Side-chain swaps in a minibinder against lactoylglutathione lyase

The target was lactoylglutathione lyase from Gammaproteobacteria.

Target sequence: MTVLNCVHHINFIVADIDAAVEAYQSTLGLGPFEYEELPQRGVATARARVGDAWIVLVSPHDEHSVAGRHLKDHGEGFFLLSFGVDNLDQAVAEFAQRGVTPIESSARSGILGWRVADLETEDSLSVRFHLTQAD

Starting binder: SEARLRRIDRRYASLLVRLIQYLQLWAEYPHGSPDHLRTIGRIVRTLQRMTAASRERVAVIAAS

Computed backbone of the complex, before any changes:
Amino acid sequence: MTVLNCVHHINFIVADIDAAVEAYQSTLGLGPFEYEELPQRGVATARARVGDAWIVLVSPHDEHSVAGRHLKDHGEGFFLLSFGVDNLDQAVAEFAQRGVTPIESSARSGILGWRVADLETEDSLSVRFHLTQAD
Amino acid sequence: SEARLRRIDRRYASLLVRLIQYLQLWAEYPHGSPDHLRTIGRIVRTLQRMTAASRERVAVIAAS
């Protein structure tokens, strides 16, 4: 299994999307950022390429959303690491054979139509993991 | 407490710079090679340290 060999994107929770974009541009020289609103998720997002991966800034509008609860409980910072896979359904099935199951729905639409699945990552890893079907 | 927050923020920024460097380096290695896998490990470890810094920041604010 090679799913852990491909970083697709890394999400960071930020309070103010415009301030965060400015800080990332000024501190790291990242850009250009591509903005997208995800109303059903209650977030605004901005993403920039780094190598073959994306850095995605996520600002919650809805304090009761997953992102909003994270911001309240843990502050700004790293939220999740998403590994790219060729076939999301197959990868989810392979993780399930290892006892790692998706949290809630296994697939959902994301930025630019990315198909994603959340993984149960509690206890030993202390990093929230995610899968994204590669283009 | 202000000085402590500034130290945490500087450490977080330094880790973020390192993360970006690792992502750029990762793109140069053949997929699945030993160096590619090693760099992914460094990315994960850097993210763990960033999480620890964020948790420390929350704790410092809560204590003030």

All structures and changes in binding described here came from computation, and none was confirmed by measurement.

The predicted interface for Leu19Ala was far worse than that of the starting design. Leu19, in the binder's first helix, had rested against the target's Ile10 and Phe12. With alanine there, the binder could not be placed with confidence. Cutting leucine back to a methyl group probably removed greasy surface that this binding arrangement needed.

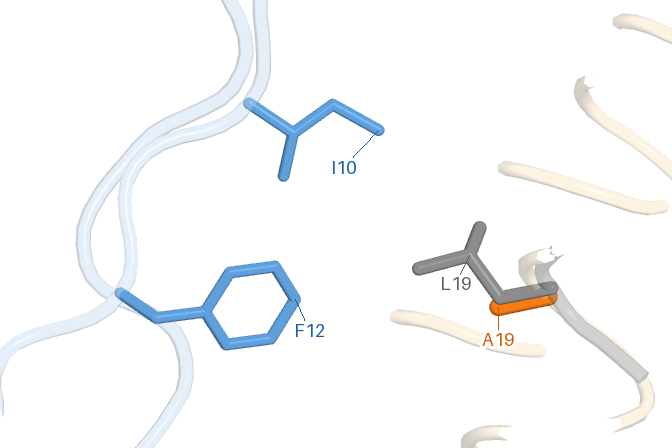
Leu19Ala laid onto the earlier pose near Ile10 and Phe12, with the old side chain gray, the new one orange and target residues blue. These views use one predicted model apiece and draw its polar contacts as dashes; the text counts only contacts that most of the models share.

With Leu19Arg, predicted binding held about steady. However, the binder sat in a different pose, where Arg19 had no consistent contact with the target. The tie therefore did not show that a charged side chain could do leucine's job against the target's Ile10 and Phe12. The starting design stayed.

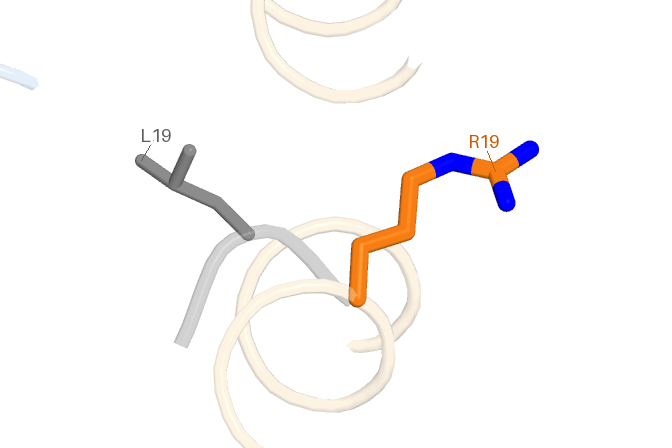
Leu19Arg with the old binder laid onto the new pose, and no target residue close enough to be drawn.

Honestly, the Leu16Phe variant looked like a wash in the prediction. At this first-helix position, both side chains lay against the target's Phe12, Tyr24 and Leu28, and the binder's Tyr12 picked up a contact with the target's Gly77. The hydrophobic patch seemed to accept a ring without rewarding it, and Leu16 was kept.

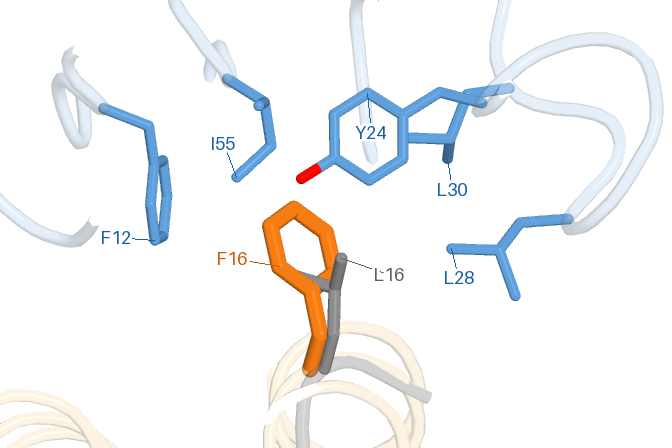
Leu16Phe with the target's Phe12, Tyr24, Leu28, Leu30 and Ile55.

The modelled interface for Thr51Val was far better than that of the starting design. Thr51, in the second helix, had only grazed the target's Phe78, whereas valine packed against it. The two residues are nearly the same shape, but valine has a methyl in place of the hydroxyl, which likely suited an aromatic neighbor better. Elsewhere, the binder's Tyr12 gained a hydrogen bond to the backbone of Phe78, and its Leu19 lost touch with the target's Phe12. This became the best design so far.

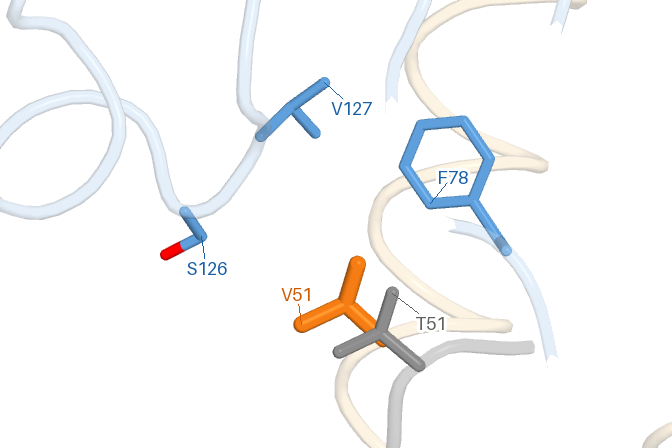
Thr51Val with the target's Phe78, Ser126 and Val127.

With His31Lys, computed binding stayed about where it was. His31, in the loop between the binder's helices, had leaned on the target's Asn5, while lysine just brushed Cys6. The binder's His36 gained contact with Asn5, its Val44 reached the target's Phe129, and its Leu47 lost the target's Ile10. These shifts brought no net benefit, so the swap was dropped.

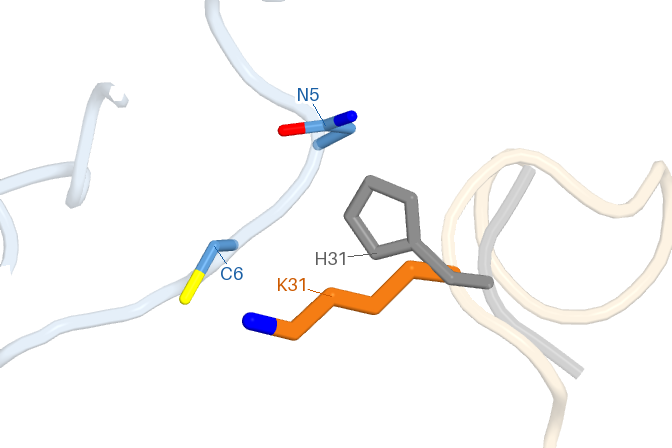
His31Lys with the target's Asn5 and Cys6.

The Leu47Ala variant looked like an improvement in the model. Leu47, in the second helix, had touched the target's Ile10, Phe78 and Leu81, and alanine kept only Phe78. Meanwhile, the binder's Val44 gained contact with the target's Phe83, and its Met50 with Phe78. Perhaps the smaller side chain let the helix settle so that its neighbors fitted better. The best design so far now carried Thr51Val/Leu47Ala.

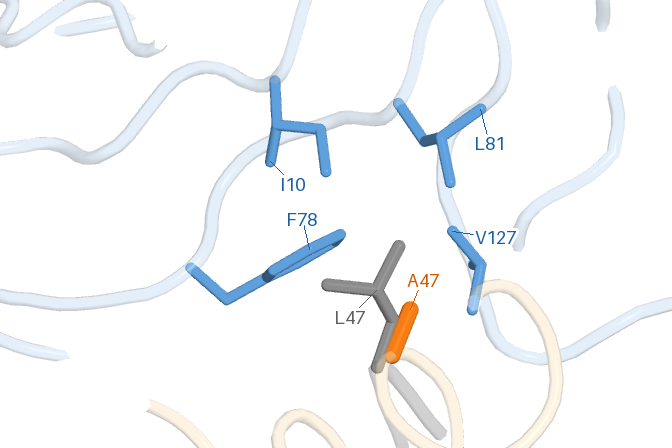
Leu47Ala with the target's Ile10, Phe78, Leu81 and Val127.

For Val44Phe, the predicted interface was worse than that of the best design so far. One turn back along the same helix, valine had sat against the target's Phe83. The ring reached Leu81, Val127 and Phe129 instead, and the binder's His31 came away from the target's Asn5. The extra bulk may have nudged the binder out of position despite those new hydrophobic partners. Val44 stayed.

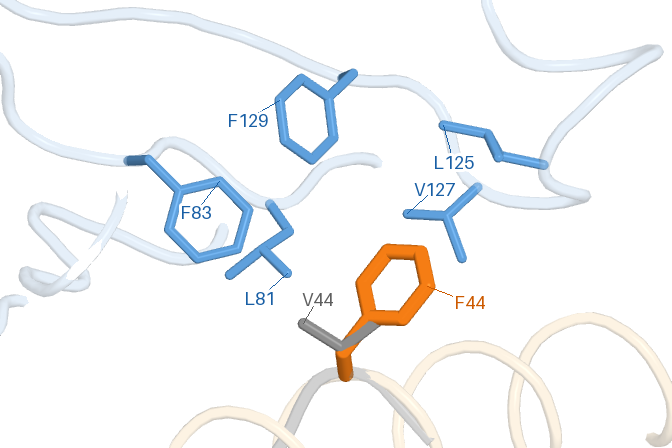
Val44Phe with the target's Leu81, Phe83, Leu125, Val127 and Phe129.

With Met50Ala, predicted binding weakened sharply. Met50, in the second helix, had bridged the target's Phe12 and Phe78, and the variant had no reliable placement on the target. Methionine's long, flexible side chain fits well against aromatic rings, and alanine was presumably too short to span this pair. The swap was discarded.

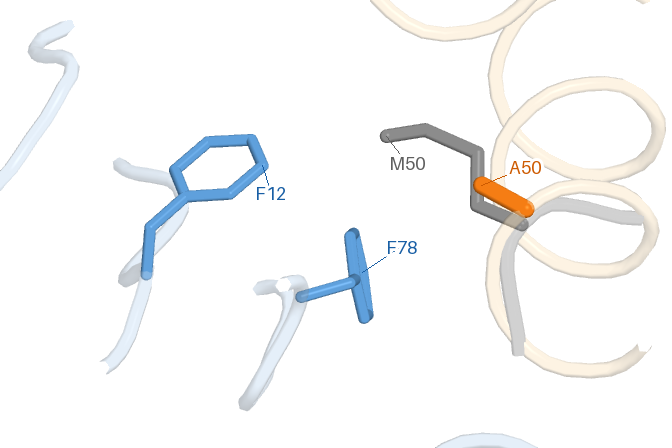
Met50Ala laid onto the earlier pose, with the target's Phe12 and Phe78.

Honestly, the Leu23Phe variant looked like a big step backward in the prediction. Leu23, in the first helix, had nestled among the target's Val7, Ile10, Val50 and Ile55. With phenylalanine, the model gave no trustworthy pose. Both residues are hydrophobic, so the likely problem was fitting a broad, rigid ring among those branched side chains. Leu23 was retained.

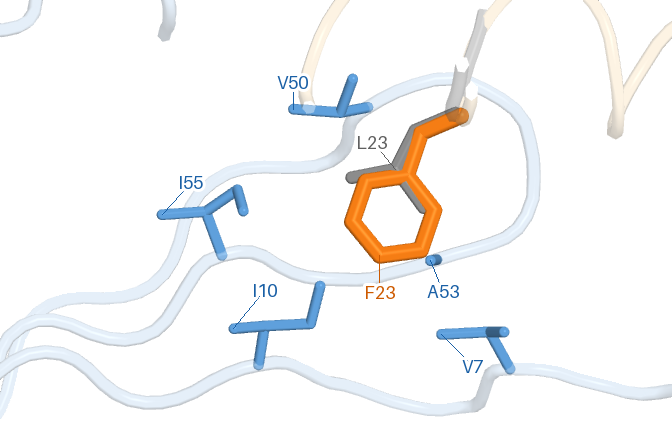
Leu23Phe laid onto the earlier pose, with the target's Val7, Ile10, Val50, Ala53 and Ile55.

The computed interface for Leu19Tyr was much worse than that of the best design so far. By now the binder's Leu19 touched only the target's Ile10, yet replacing it left the pose uncertain, and the swap was dropped. Alanine, arginine and tyrosine had all failed to preserve a well-defined original pose, which suggested that this arrangement relied on a medium-sized, nonpolar side chain here.

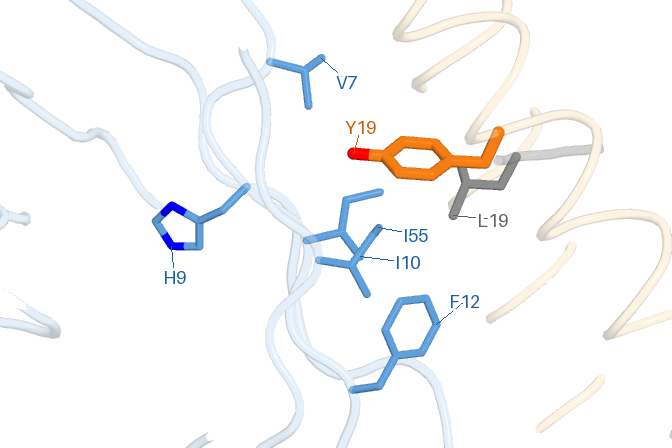
Leu19Tyr with the target's Val7, His9, Ile10, Phe12 and Ile55.

With Met50Trp, modelled binding fell a long way. The methionine's contacts with the target's Phe12 and Phe78 gave way to a complex with no dependable pose. Since alanine had fared similarly, the site seemed to need enough length to reach both rings without the bulk and stiffness of tryptophan. Met50 remained.

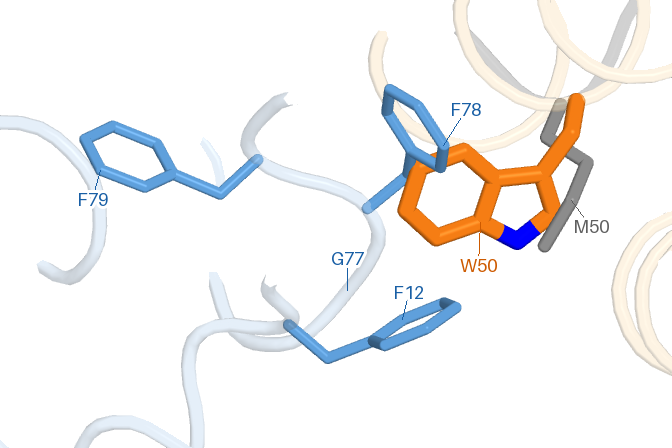
Met50Trp laid onto the earlier pose, with the target's Phe12, Gly77, Phe78 and Phe79.

The Ser54Gln variant looked like a step forward in the computation. Ser54, in the second helix, had hydrogen-bonded to the backbone of the target's Glu76 in the starting design, but by this point had no lasting contact. Glutamine lay against the target's Gly77 and Phe78 and hydrogen-bonded to the Phe78 backbone. Its longer arm apparently carried a polar group to a partner that serine could not reach. The best design so far became Thr51Val/Leu47Ala/Ser54Gln.

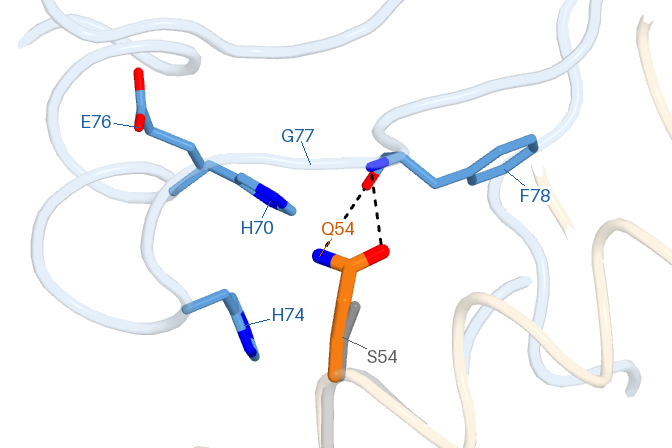
Ser54Gln with the target's His70, His74, Glu76, Gly77 and Phe78.

The predicted interface for Ala27Tyr was worse than that of the best design so far. Both side chains, near the end of the first helix, touched the target's loop residues Gly51 and Asp52, so the contacts did not explain the loss. A close approach to that loop may simply favor something small. Ala27 was kept.

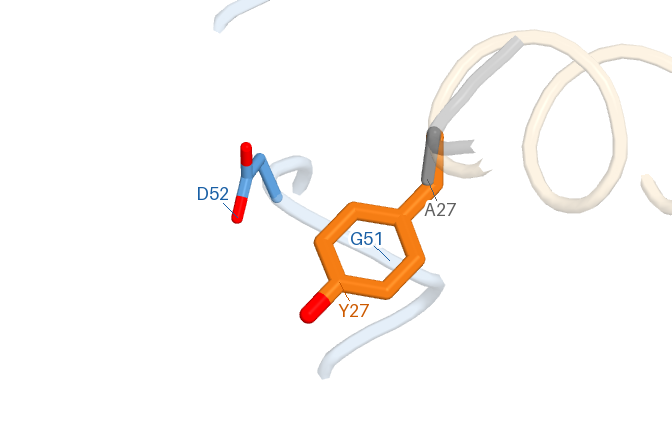
Ala27Tyr with the target's Gly51 and Asp52.

With Leu37Ala, expected binding was essentially unchanged. Leu37, early in the second helix, was by then only skimming the target's Asn5, and alanine made no regular contact at all. The leucine probably contributed little at this edge of the interface, but removing it gained nothing, so the swap was not carried forward.

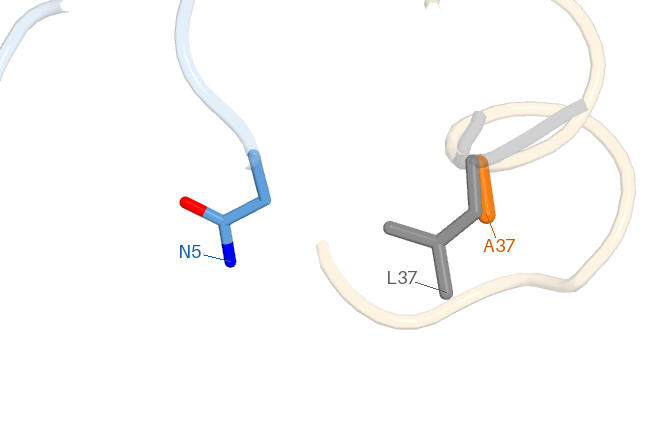
Leu37Ala with the target's Asn5.

Tried again, now on the design carrying Gln54, Leu23Phe looked like a major setback in the model. This time there was a pose to inspect. The ring kept leucine's contacts with the target's Ile10, Val50 and Ile55 and added Val7 and Ala53, while the binder's Ile43 lost its contact with Val7. That was consistent with an oversized side chain crowding the site at a neighbor's expense, and Leu23 stayed.

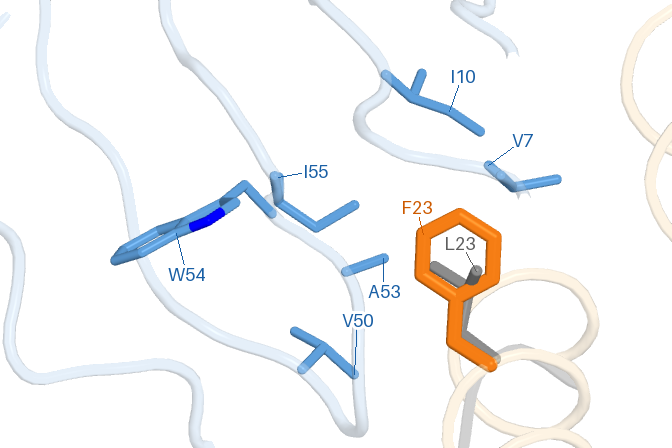
Leu23Phe with the target's Val7, Ile10, Val50, Ala53, Trp54 and Ile55.

For Gln54His, the modelled interface was far worse than that of the best design so far. Histidine gave up glutamine's contacts with the target's Gly77 and Phe78, including the backbone hydrogen bond. It lay against the target's His74 and Gly75 instead and bonded to the His74 backbone. Together with the serine result, this suggested that reaching Phe78 mattered more than making just any hydrogen bond. Gln54 was retained.

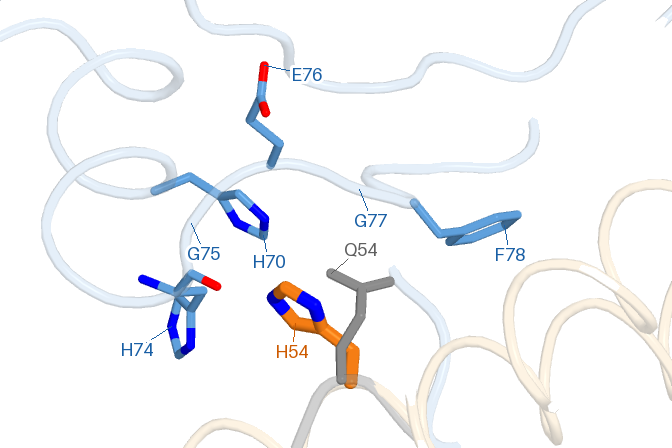
Gln54His with the target's His70, His74, Gly75, Glu76, Gly77 and Phe78.

With His31Arg, predicted binding held roughly level. The binder's His31 was by now hydrogen-bonded to the target's Asn5, and arginine made a hydrogen bond to the same residue while also packing against it. As with lysine, this loop position seemed tolerant of a long, positively charged side chain without benefiting from it. His31 stayed.

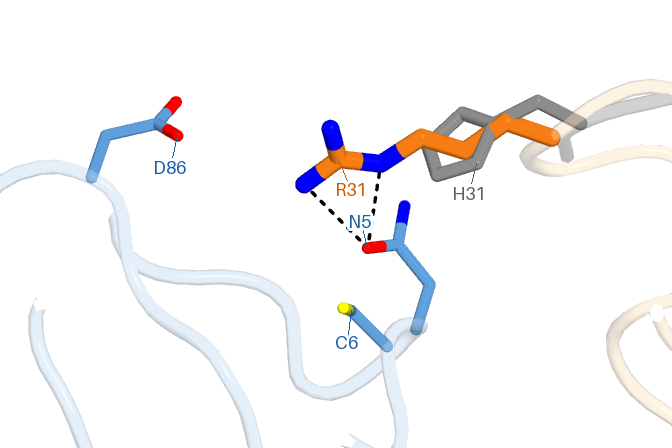
His31Arg with the target's Asn5, Cys6 and Asp86.

The best design overall was Leu47Ala/Thr51Val/Ser54Gln, which had a confidently modelled interface and was predicted to bind far better than the starting design.

Final binder: SEARLRRIDRRYASLLVRLIQYLQLWAEYPHGSPDHLRTIGRIVRTAQRMVAAQRERVAVIAAS

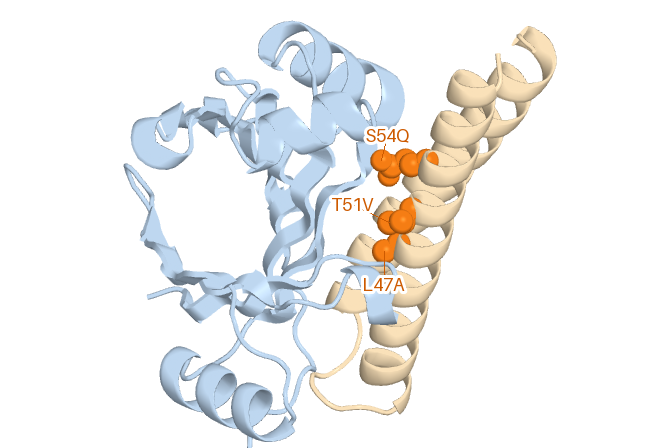
The whole final complex, with the target pale blue, the binder pale orange and the side chains that differ from the start as orange spheres.

For this target, the predictions favored closely fitted hydrophobic side chains on both binder helices. On the first, that meant Leu19 against the target's Ile10, and Leu23 among its Ile10, Val50 and Ile55. Binder position 16 took either leucine or phenylalanine against the target's Phe12, Tyr24 and Leu28, while position 27 did better with alanine beside its Gly51 and Asp52. The binder's Ile20 and Trp26 also made contacts but were never varied.

On the second helix, every retained swap touched the target's Phe78. The models favored a small Ala47, a nonpolar Val51, and a Gln54 long enough to hydrogen-bond to the Phe78 backbone, as the binder's Tyr12 also did. They also favored keeping the flexible Met50 across the target's Phe12 and Phe78, and the compact Val44 against its Phe83. Binder positions 31 and 37, near the target's Asn5, made little difference.

The predictions argued against large aromatic residues at binder positions 19, 23, 27, 44 and 50, against alanine at 19 or 50, and against histidine at 54. Fit appeared to count for more than reach alone, since phenylalanine at 23 or 44 touched more of the target and fared worse, while alanine at 47 touched less and fared better.